Interviewer: The target is a bacterial protein with a carboxymuconolactone decarboxylase-like domain, and the site spans several helices and loops.

Target sequence: MPRIQLPTPDDEPEAFALLRAKRGHAPNAQIFRTLATCPEILEVFIPMADAVRDGCGIDPKLREMAIVMACQTMGTHYEHDPHWNRALKEGVLKEQMQALWDFEKSALFSDLEKAVLRLARDATRAPAQVSDKVWGDVYHGLGQKQSVALLFNIGWYNMTGRLTGPLELSNEADFTRL

Starting minibinder: GDEALLQLMEQAKAELEANAGTDDIEPVAKKTSKELVAMLDARKANGEGSDHHPLDKEAVVLIVDLQDPYNGF

Modelled complex:
């Protein structure tokens, strides 16, 4: 259960009106209800989240694999299963998702996929200790713009994990990982 | 088989369109995604579908859209 009382639309009518205006709906997702507590943060969070998810041309498969790896590395649950399912939507194979944590030993991943997963894992564990080789393998595979955008995605879900984890946010009990 | 899944997918798309921009979309999308998941599970159990079957893969796309109609993750 969340460690705070999540606002309802009646509690924060302006924040939920902003959510409807930006996303077309008043979502029940606990992260947005949490952000309704701080509407000045919510207002800038939404366009930033949209920009980060656009990914600056990164293959969406690589982006989703990196996000799930970051969640597994942090041990955070809120973003894990939705992004697992989104990886499948983007064309990551189910057997790749099942082998994701053990990617180094798996034959199911390309060299570039492994490089992206290493960056996501290492940047999550100890961002100041990402090696020249781990960075270089991503940089040479993706180029500068996409490599920076990949780090934005890794960092974004590290940041949201530090919100959703300590507050014990959860998806609905009947949410199904595919 | 395949016809039952196609019918459910078309029904799901129609329900999403009919409820777009309303507060009713979340409970409808949730119910419909569960029905699609159950259909995919039944198809696997009967030997009719798989994770690699093209129609089942299309259904996964729709399930993911239904589970996150607000693009909130």
């Amino acid at each position: 259960m969340p460690r705070i009382q999540l606002p309802t639309p009646d509690d924060e009518p302006e924040a939920f009106a902003l959510l409807r205006a930006k996303r077309g709906h008043a979502p029940n997702a606990q992260i947005f209800r949490t952000l309704a507590t701080c509407p000045e943060i919510l207002e800038v969070f939404i366009p930033m989240a949209d920009a980060v998810r656009d990914g600056c041309g990164i293959d969406p498969k690589l982006r989703e694999m990196a996000i799930v790896m970051a969640c597994q590395t942090m041990g955070t649950h809120y973003e894990h299963d939705p992004h697992w399912n989104r990886a499948l939507k983007e064309g990551v194979l189910k057997e790749q998702m099942q082998a994701l944590w053990d990617f180094e030993k798996s034959a199911l991943f390309s060299d570039l996929e492994k490089a992206v997963l290493r960056l996501a894992r290492d940047a999550t564990r100890a961002p100041a200790q990402v090696s020249d080789k781990v960075w270089g393998d991503v940089y040479h595979g993706l180029g500068q713009k996409q490599s920076v955008a990949l780090l934005f995605n890794i960092g974004w879900y590290n940041m949201t994990g530090r919100l959703t984890g300590p507050l014990e946010l959860s998806n609905e009990a009947d949410f199904t990982r595919l | 088989g395949d016809e039952a899944l196609l019918q459910l997918m078309e029904q799901a798309k129609a329900e999403l369109e009919a409820n777009a921009g309303t507060d009713d979309i979340e409970p409808v999308a949730k119910k419909t995604s569960k029905e699609l998941v159950a259909m995919l599970d039944a198809r696997k159990a009967n030997g009719e579908g798989s994770d690699h079957h093209p129609l089942d893969k299309e259904a996964v796309v729709l399930i993911v859209d239904l589970q996150d109609p607000y693009n909130g993750f």

How do they meet?

Designer: The binder's second helix forms salt bridges with target Arg20, Glu172 and Asp174, while its third lies against target Asn85, Arg86, Leu88 and Lys89. All structures and effects here are model predictions, untested by experiment. Each candidate is built on and compared with the baseline, the best design so far.

Interviewer: What does K30M do? Lys30 forms salt bridges with target Glu172 and Asp174.

Designer: Predicted binding is about the same. Methionine loses the charge pairing but still rests against Asp174, suggesting those bridges are dispensable here.

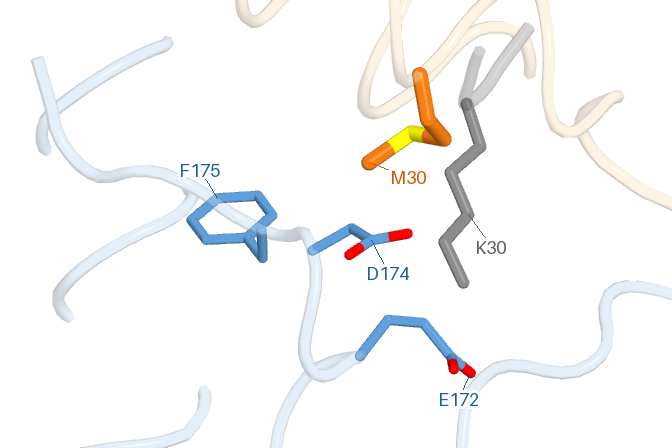
K30M beside target Glu172, Asp174 and Phe175, with the old side chain gray, the new one orange and target residues blue. These views use one predicted model apiece and draw its polar contacts as dashes; a bond that most other predictions lack is treated as absent in the text.

Interviewer: And A20E, at a loop position with no consistent target contact?

Designer: The predicted effect is neutral. Glutamate finds no lasting partner either, which probably explains it.

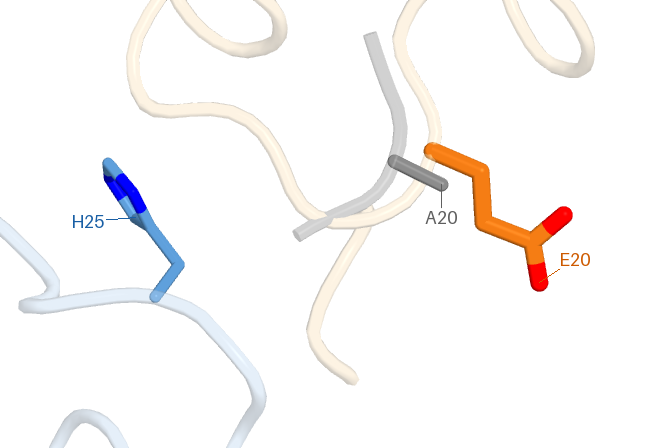
A20E with target His25.

Interviewer: Take V64I with F73H. Val64 touches target Asn85 and Lys89. The terminal Phe73 lies against target Tyr78, Pro82 and Asn171, its backbone hydrogen-bonding to Arg53 and Tyr157.

Designer: The modelled interface deteriorates. Ile64 adds target Leu178, and His73 sits among target Ile31, Phe32 and Tyr78, hydrogen-bonding to Glu79. However, binder Val60 leaves target Leu88, and binder Asn71 loses target Arg53. Those losses may matter, but neither replacement can be singled out.

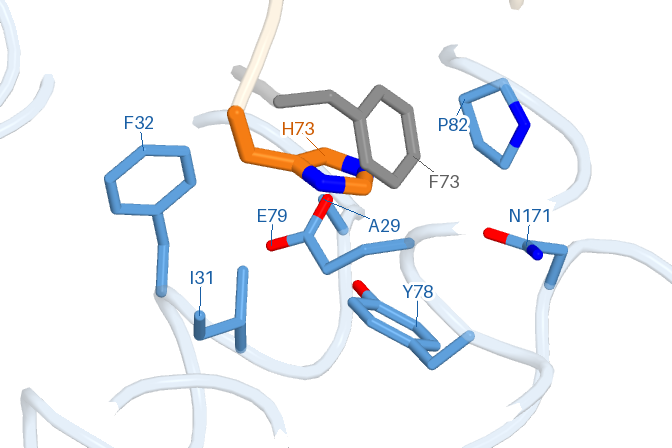
F73H among target Ile31, Phe32, Tyr78 and Glu79.

Interviewer: What about Y70H with F73D? Tyr70 rests on target His25 and Pro27, and Phe73 on the Tyr78 patch.

Designer: This candidate is predicted to bind about as well as the baseline. His70 keeps His25, and Asp73 forms a salt bridge with target Arg23, perhaps offsetting the lost aromatic packing.

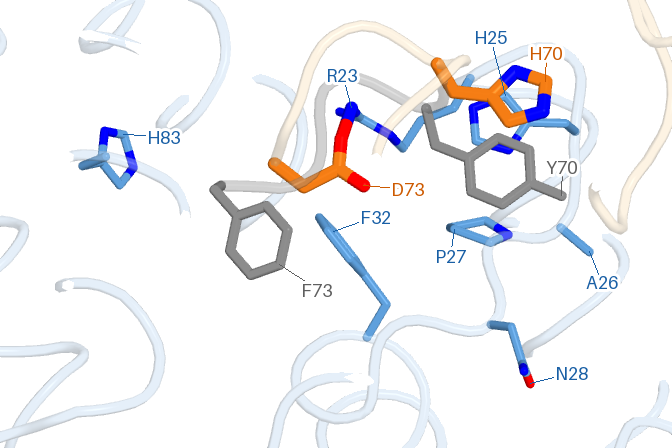
Y70H and F73D with target Arg23, His25 and Pro27.

Interviewer: And H52E with Y70F? The loop residue His52 touches target Leu93, and Tyr70 touches target His25 and Pro27.

Designer: The modelled interface holds level. Glu52 has no stable partner, and in a shifted pose Phe70 reaches target Ala29, Ile31, Phe32, Tyr78, Glu79 and Pro82. That largely nonpolar patch suits phenylalanine, but losses elsewhere, including hydrogen bonds from binder Asn71, may cancel any gain.

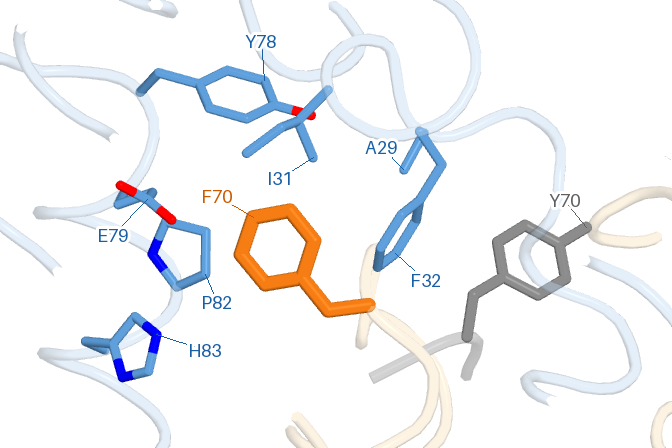
Y70F near target Ile31, Phe32 and Tyr78, with the old binder laid onto the new pose.

Interviewer: What if F73K alone replaces the ring that meets target Tyr78, Pro82 and Asn171?

Designer: Predicted binding hardly changes. Lys73 makes just a backbone hydrogen bond to target His83, so the ring's packing seems expendable.

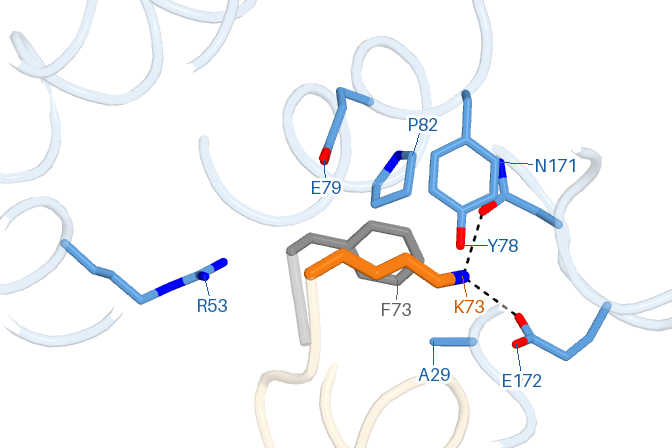
F73K with target Tyr78, Pro82 and Asn171.

Interviewer: Consider G21S with V64F. Gly21, in a loop, grazes target Gly24, while Val64 lies against target Asn85 and Lys89.

Designer: The pair is predicted to weaken binding. No reliable pose emerges, so contacts cannot explain it. A bulky ring at 64 might crowd the target helix, though the serine could also contribute.

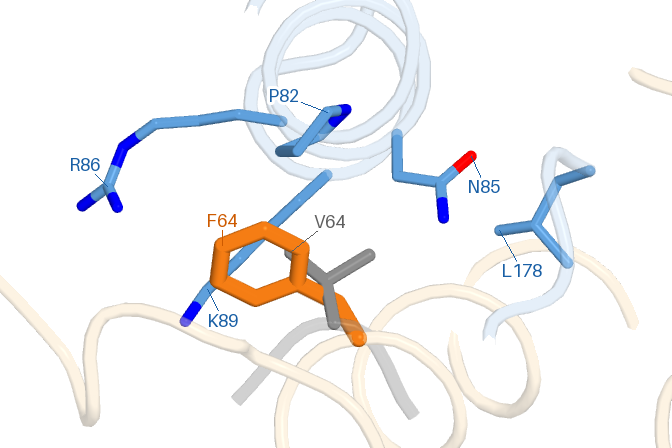
V64F with target Asn85, Arg86 and Lys89.

Interviewer: How about N71H with G72P? Asn71 hydrogen-bonds to target Arg86 and, through its backbone, Arg23 and Arg53. Gly72 skims target Arg23, Ile31, Phe32 and Arg53.

Designer: The predicted effect is negligible. His71 only brushes target His25, and Pro72 holds no contact. The pose moves, bringing binder Glu26 against target His25 and Pro27, which may compensate.

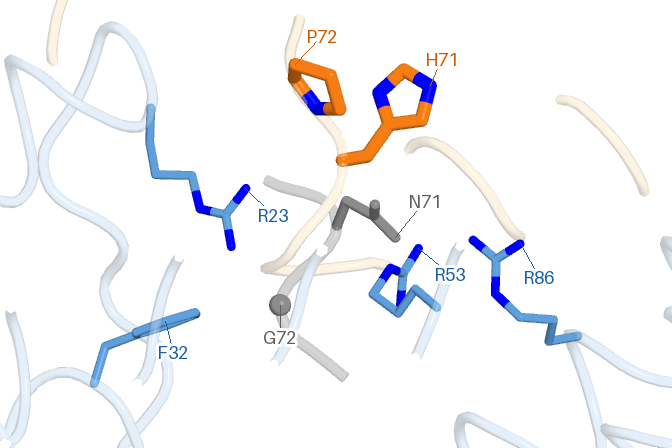
N71H and G72P with target Arg23, Arg53 and Arg86.

Interviewer: And the loop replacements D51E and G72K? Asp51 leans on target Lys94, and Gly72 has those light contacts around target Arg23.

Designer: Predicted binding stays near the baseline. Glu51 hydrogen-bonds to the Lys94 backbone, while Lys72 touches Arg23 and pairs with target Asp50. The shifted pose gives up packing on target Leu88 and His25 by binder Val60 and Tyr70, possibly an even trade.

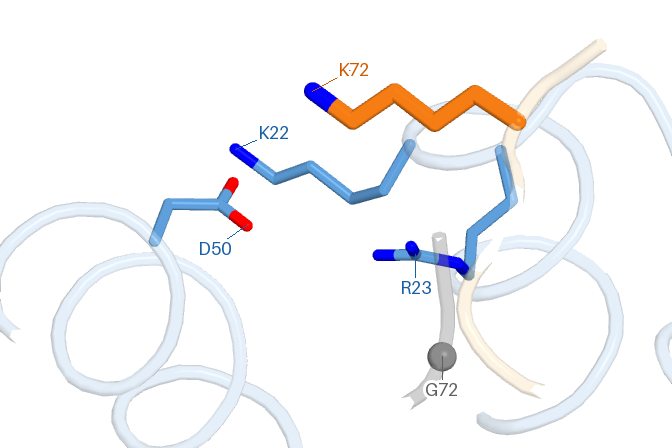
G72K with target Lys22, Arg23 and Asp50, the old binder overlaid on the new pose.

Interviewer: What does N71A do, given the asparagine's bonds to target Arg23, Arg53 and Arg86?

Designer: The modelled interface is no better or worse. Alanine makes only glancing contact, and the binder again resettles with its Glu26 against target His25 and Pro27. The asparagine's bonds appear replaceable.

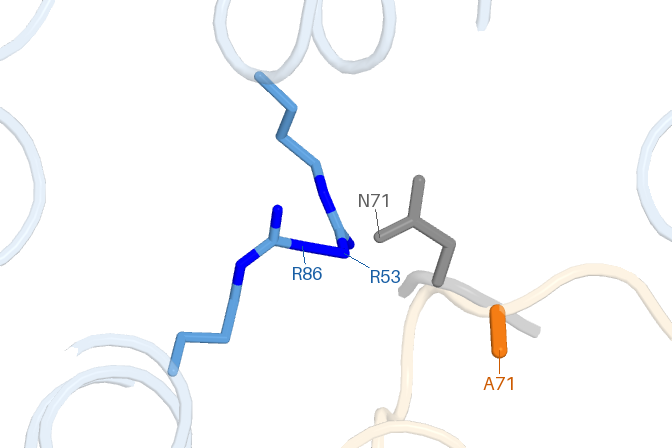
N71A with target Arg53 and Arg86.

Interviewer: Take K34H with Y70S. Lys34 touches target Asp174, and Tyr70 covers target His25 and Pro27.

Designer: The predicted effect is neutral. His34 retains Asp174 and hydrogen-bonds to its backbone, while the small Ser70 scarcely reaches the target. Either the tyrosine contributes little or the new bond makes up for it.

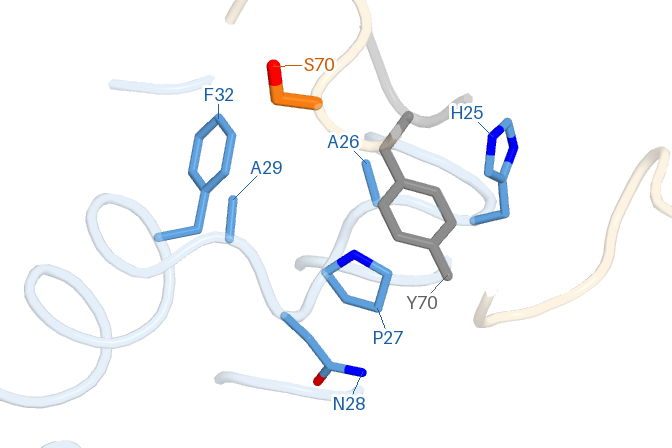
Y70S with target His25, Ala26 and Pro27.

Interviewer: And H52N, where histidine sits against target Leu93?

Designer: It is predicted to bind similarly. Asparagine only grazes Leu93, suggesting this loop contact carries little weight.

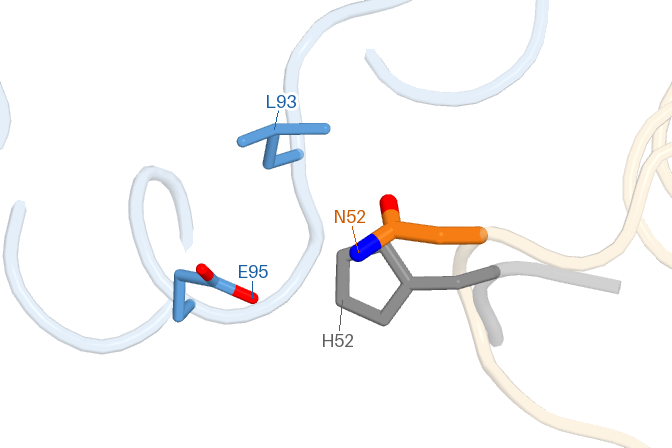
H52N with target Leu93 and Glu95.

Interviewer: F73Y adds a hydroxyl to the ring touching target Tyr78, Pro82 and Asn171. What follows?

Designer: Predicted binding is essentially unchanged, so the starting design remains the baseline. Tyr73 moves to target Phe32 and keeps the backbone bond to Arg53. The chain end probably adapts to varied side chains.

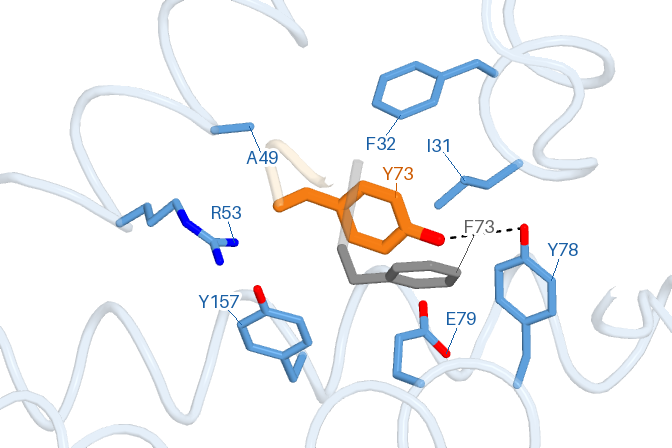
F73Y with target Phe32, Arg53 and Tyr78.

Interviewer: What about K30R with Y70F? Lys30 pairs with target Glu172 and Asp174, and Tyr70 lies on target His25 and Pro27.

Designer: The modelled interface improves, and both replacements enter the baseline. Arg30 keeps the Asp174 bridge, Phe70 settles among target Ala29, Ile31, Phe32, Tyr78 and Pro82, and binder Pro69 also meets Pro82. Losing the hydroxyl plausibly eases burial of the ring. Still, Y70F is neutral alongside H52E, and K30R never appears alone, so the credit belongs to the pair.

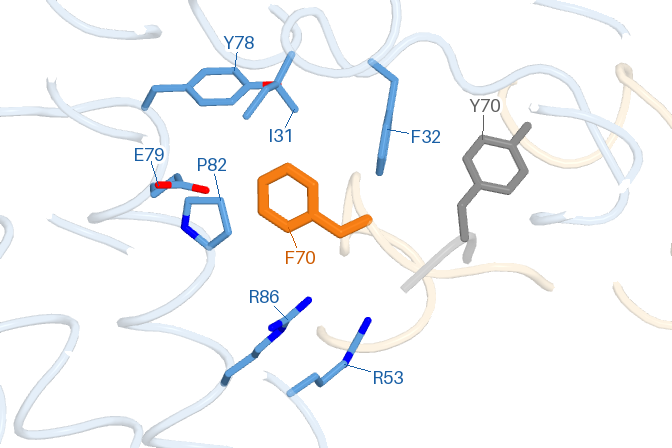
Y70F with target Ile31, Phe32, Tyr78 and Pro82, the old binder overlaid on the new pose.

Interviewer: And P69I, replacing that third-helix proline against target Pro82?

Designer: This candidate is predicted to bind far better and becomes the baseline. The pose shifts, and the Ile69 backbone hydrogen-bonds to target Arg23 and His25. Binder Asp68 gains a backbone bond to Arg23, binder Gln67 bonds to target Asn85, and binder Lys34 pairs with target Asp174. Proline restricts the backbone and lacks an amide hydrogen, so its removal may let the helix end fit more closely. That could matter more than the isoleucine side chain itself.

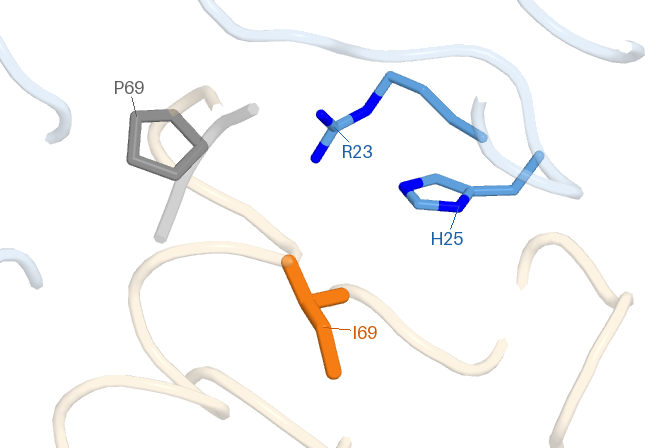
P69I with target Arg23 and His25, the old binder overlaid on the new pose.

Interviewer: How about K44R with K57Q? Lys44 sits near the similarly charged target Lys94, and Lys57 brushes target Leu93.

Designer: The predicted effect is neutral, and the baseline stands. Gln57 hydrogen-bonds to the backbone of target Leu88, apparently adding little, while Arg44 presumably preserves the repulsion.

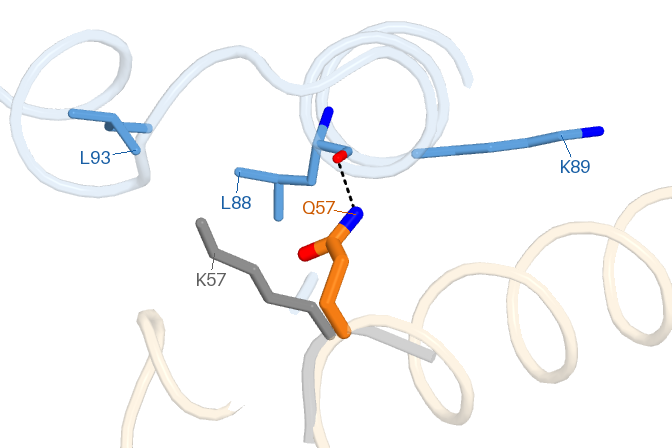
K57Q with target Leu88, Lys89 and Leu93.

Interviewer: Which design comes out best overall?

Designer: The one carrying K30R, Y70F and P69I. It has a confidently modelled interface and is predicted to bind far better than the start.

Final sequence: GDEALLQLMEQAKAELEANAGTDDIEPVARKTSKELVAMLDARKANGEGSDHHPLDKEAVVLIVDLQDIFNGF

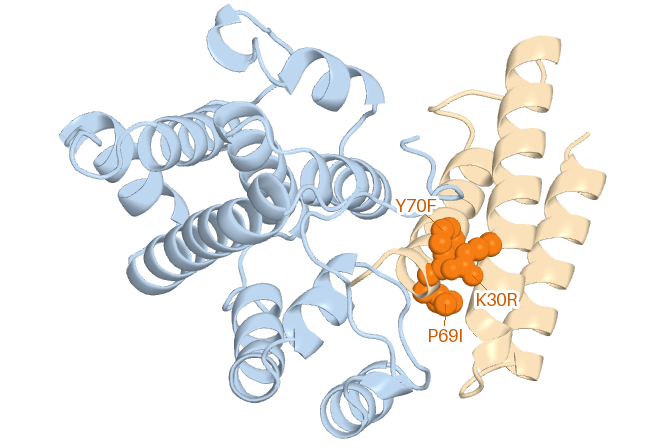
The final complex, with the target pale blue, the binder pale orange and side chains that differ from the start as orange spheres.

Interviewer: So what does this target want from a binder?

Designer: The predictions favor complementary charges: binder Arg30 and Lys34 facing the acidic target loop around Asp174, and binder Asp23, Asp65 and Asp68 facing target Arg20, Lys89 and Arg86, respectively. Along the third helix, aliphatic side chains at 60, 61, 63 and 64 cover the target's Asn85 to Lys89 stretch and Leu178, while binder Gln67 supplies hydrogen bonds.

The clearest preference is for isoleucine over proline at 69, with the backbone bonding to target Arg23 and His25. Phenylalanine at 70 is favored together with Arg30, although its ring ends up against target Glu172, Asp174 and Phe175, so its earlier nonpolar patch seems optional. In the starting design, binder positions 52 and 71 to 73 mostly tolerate change, and new contacts there bring no predicted gain. The predictions argue against proline at 69 and, more tentatively, against enlarging Val64, since both candidates that do so fare worse but also carry another replacement.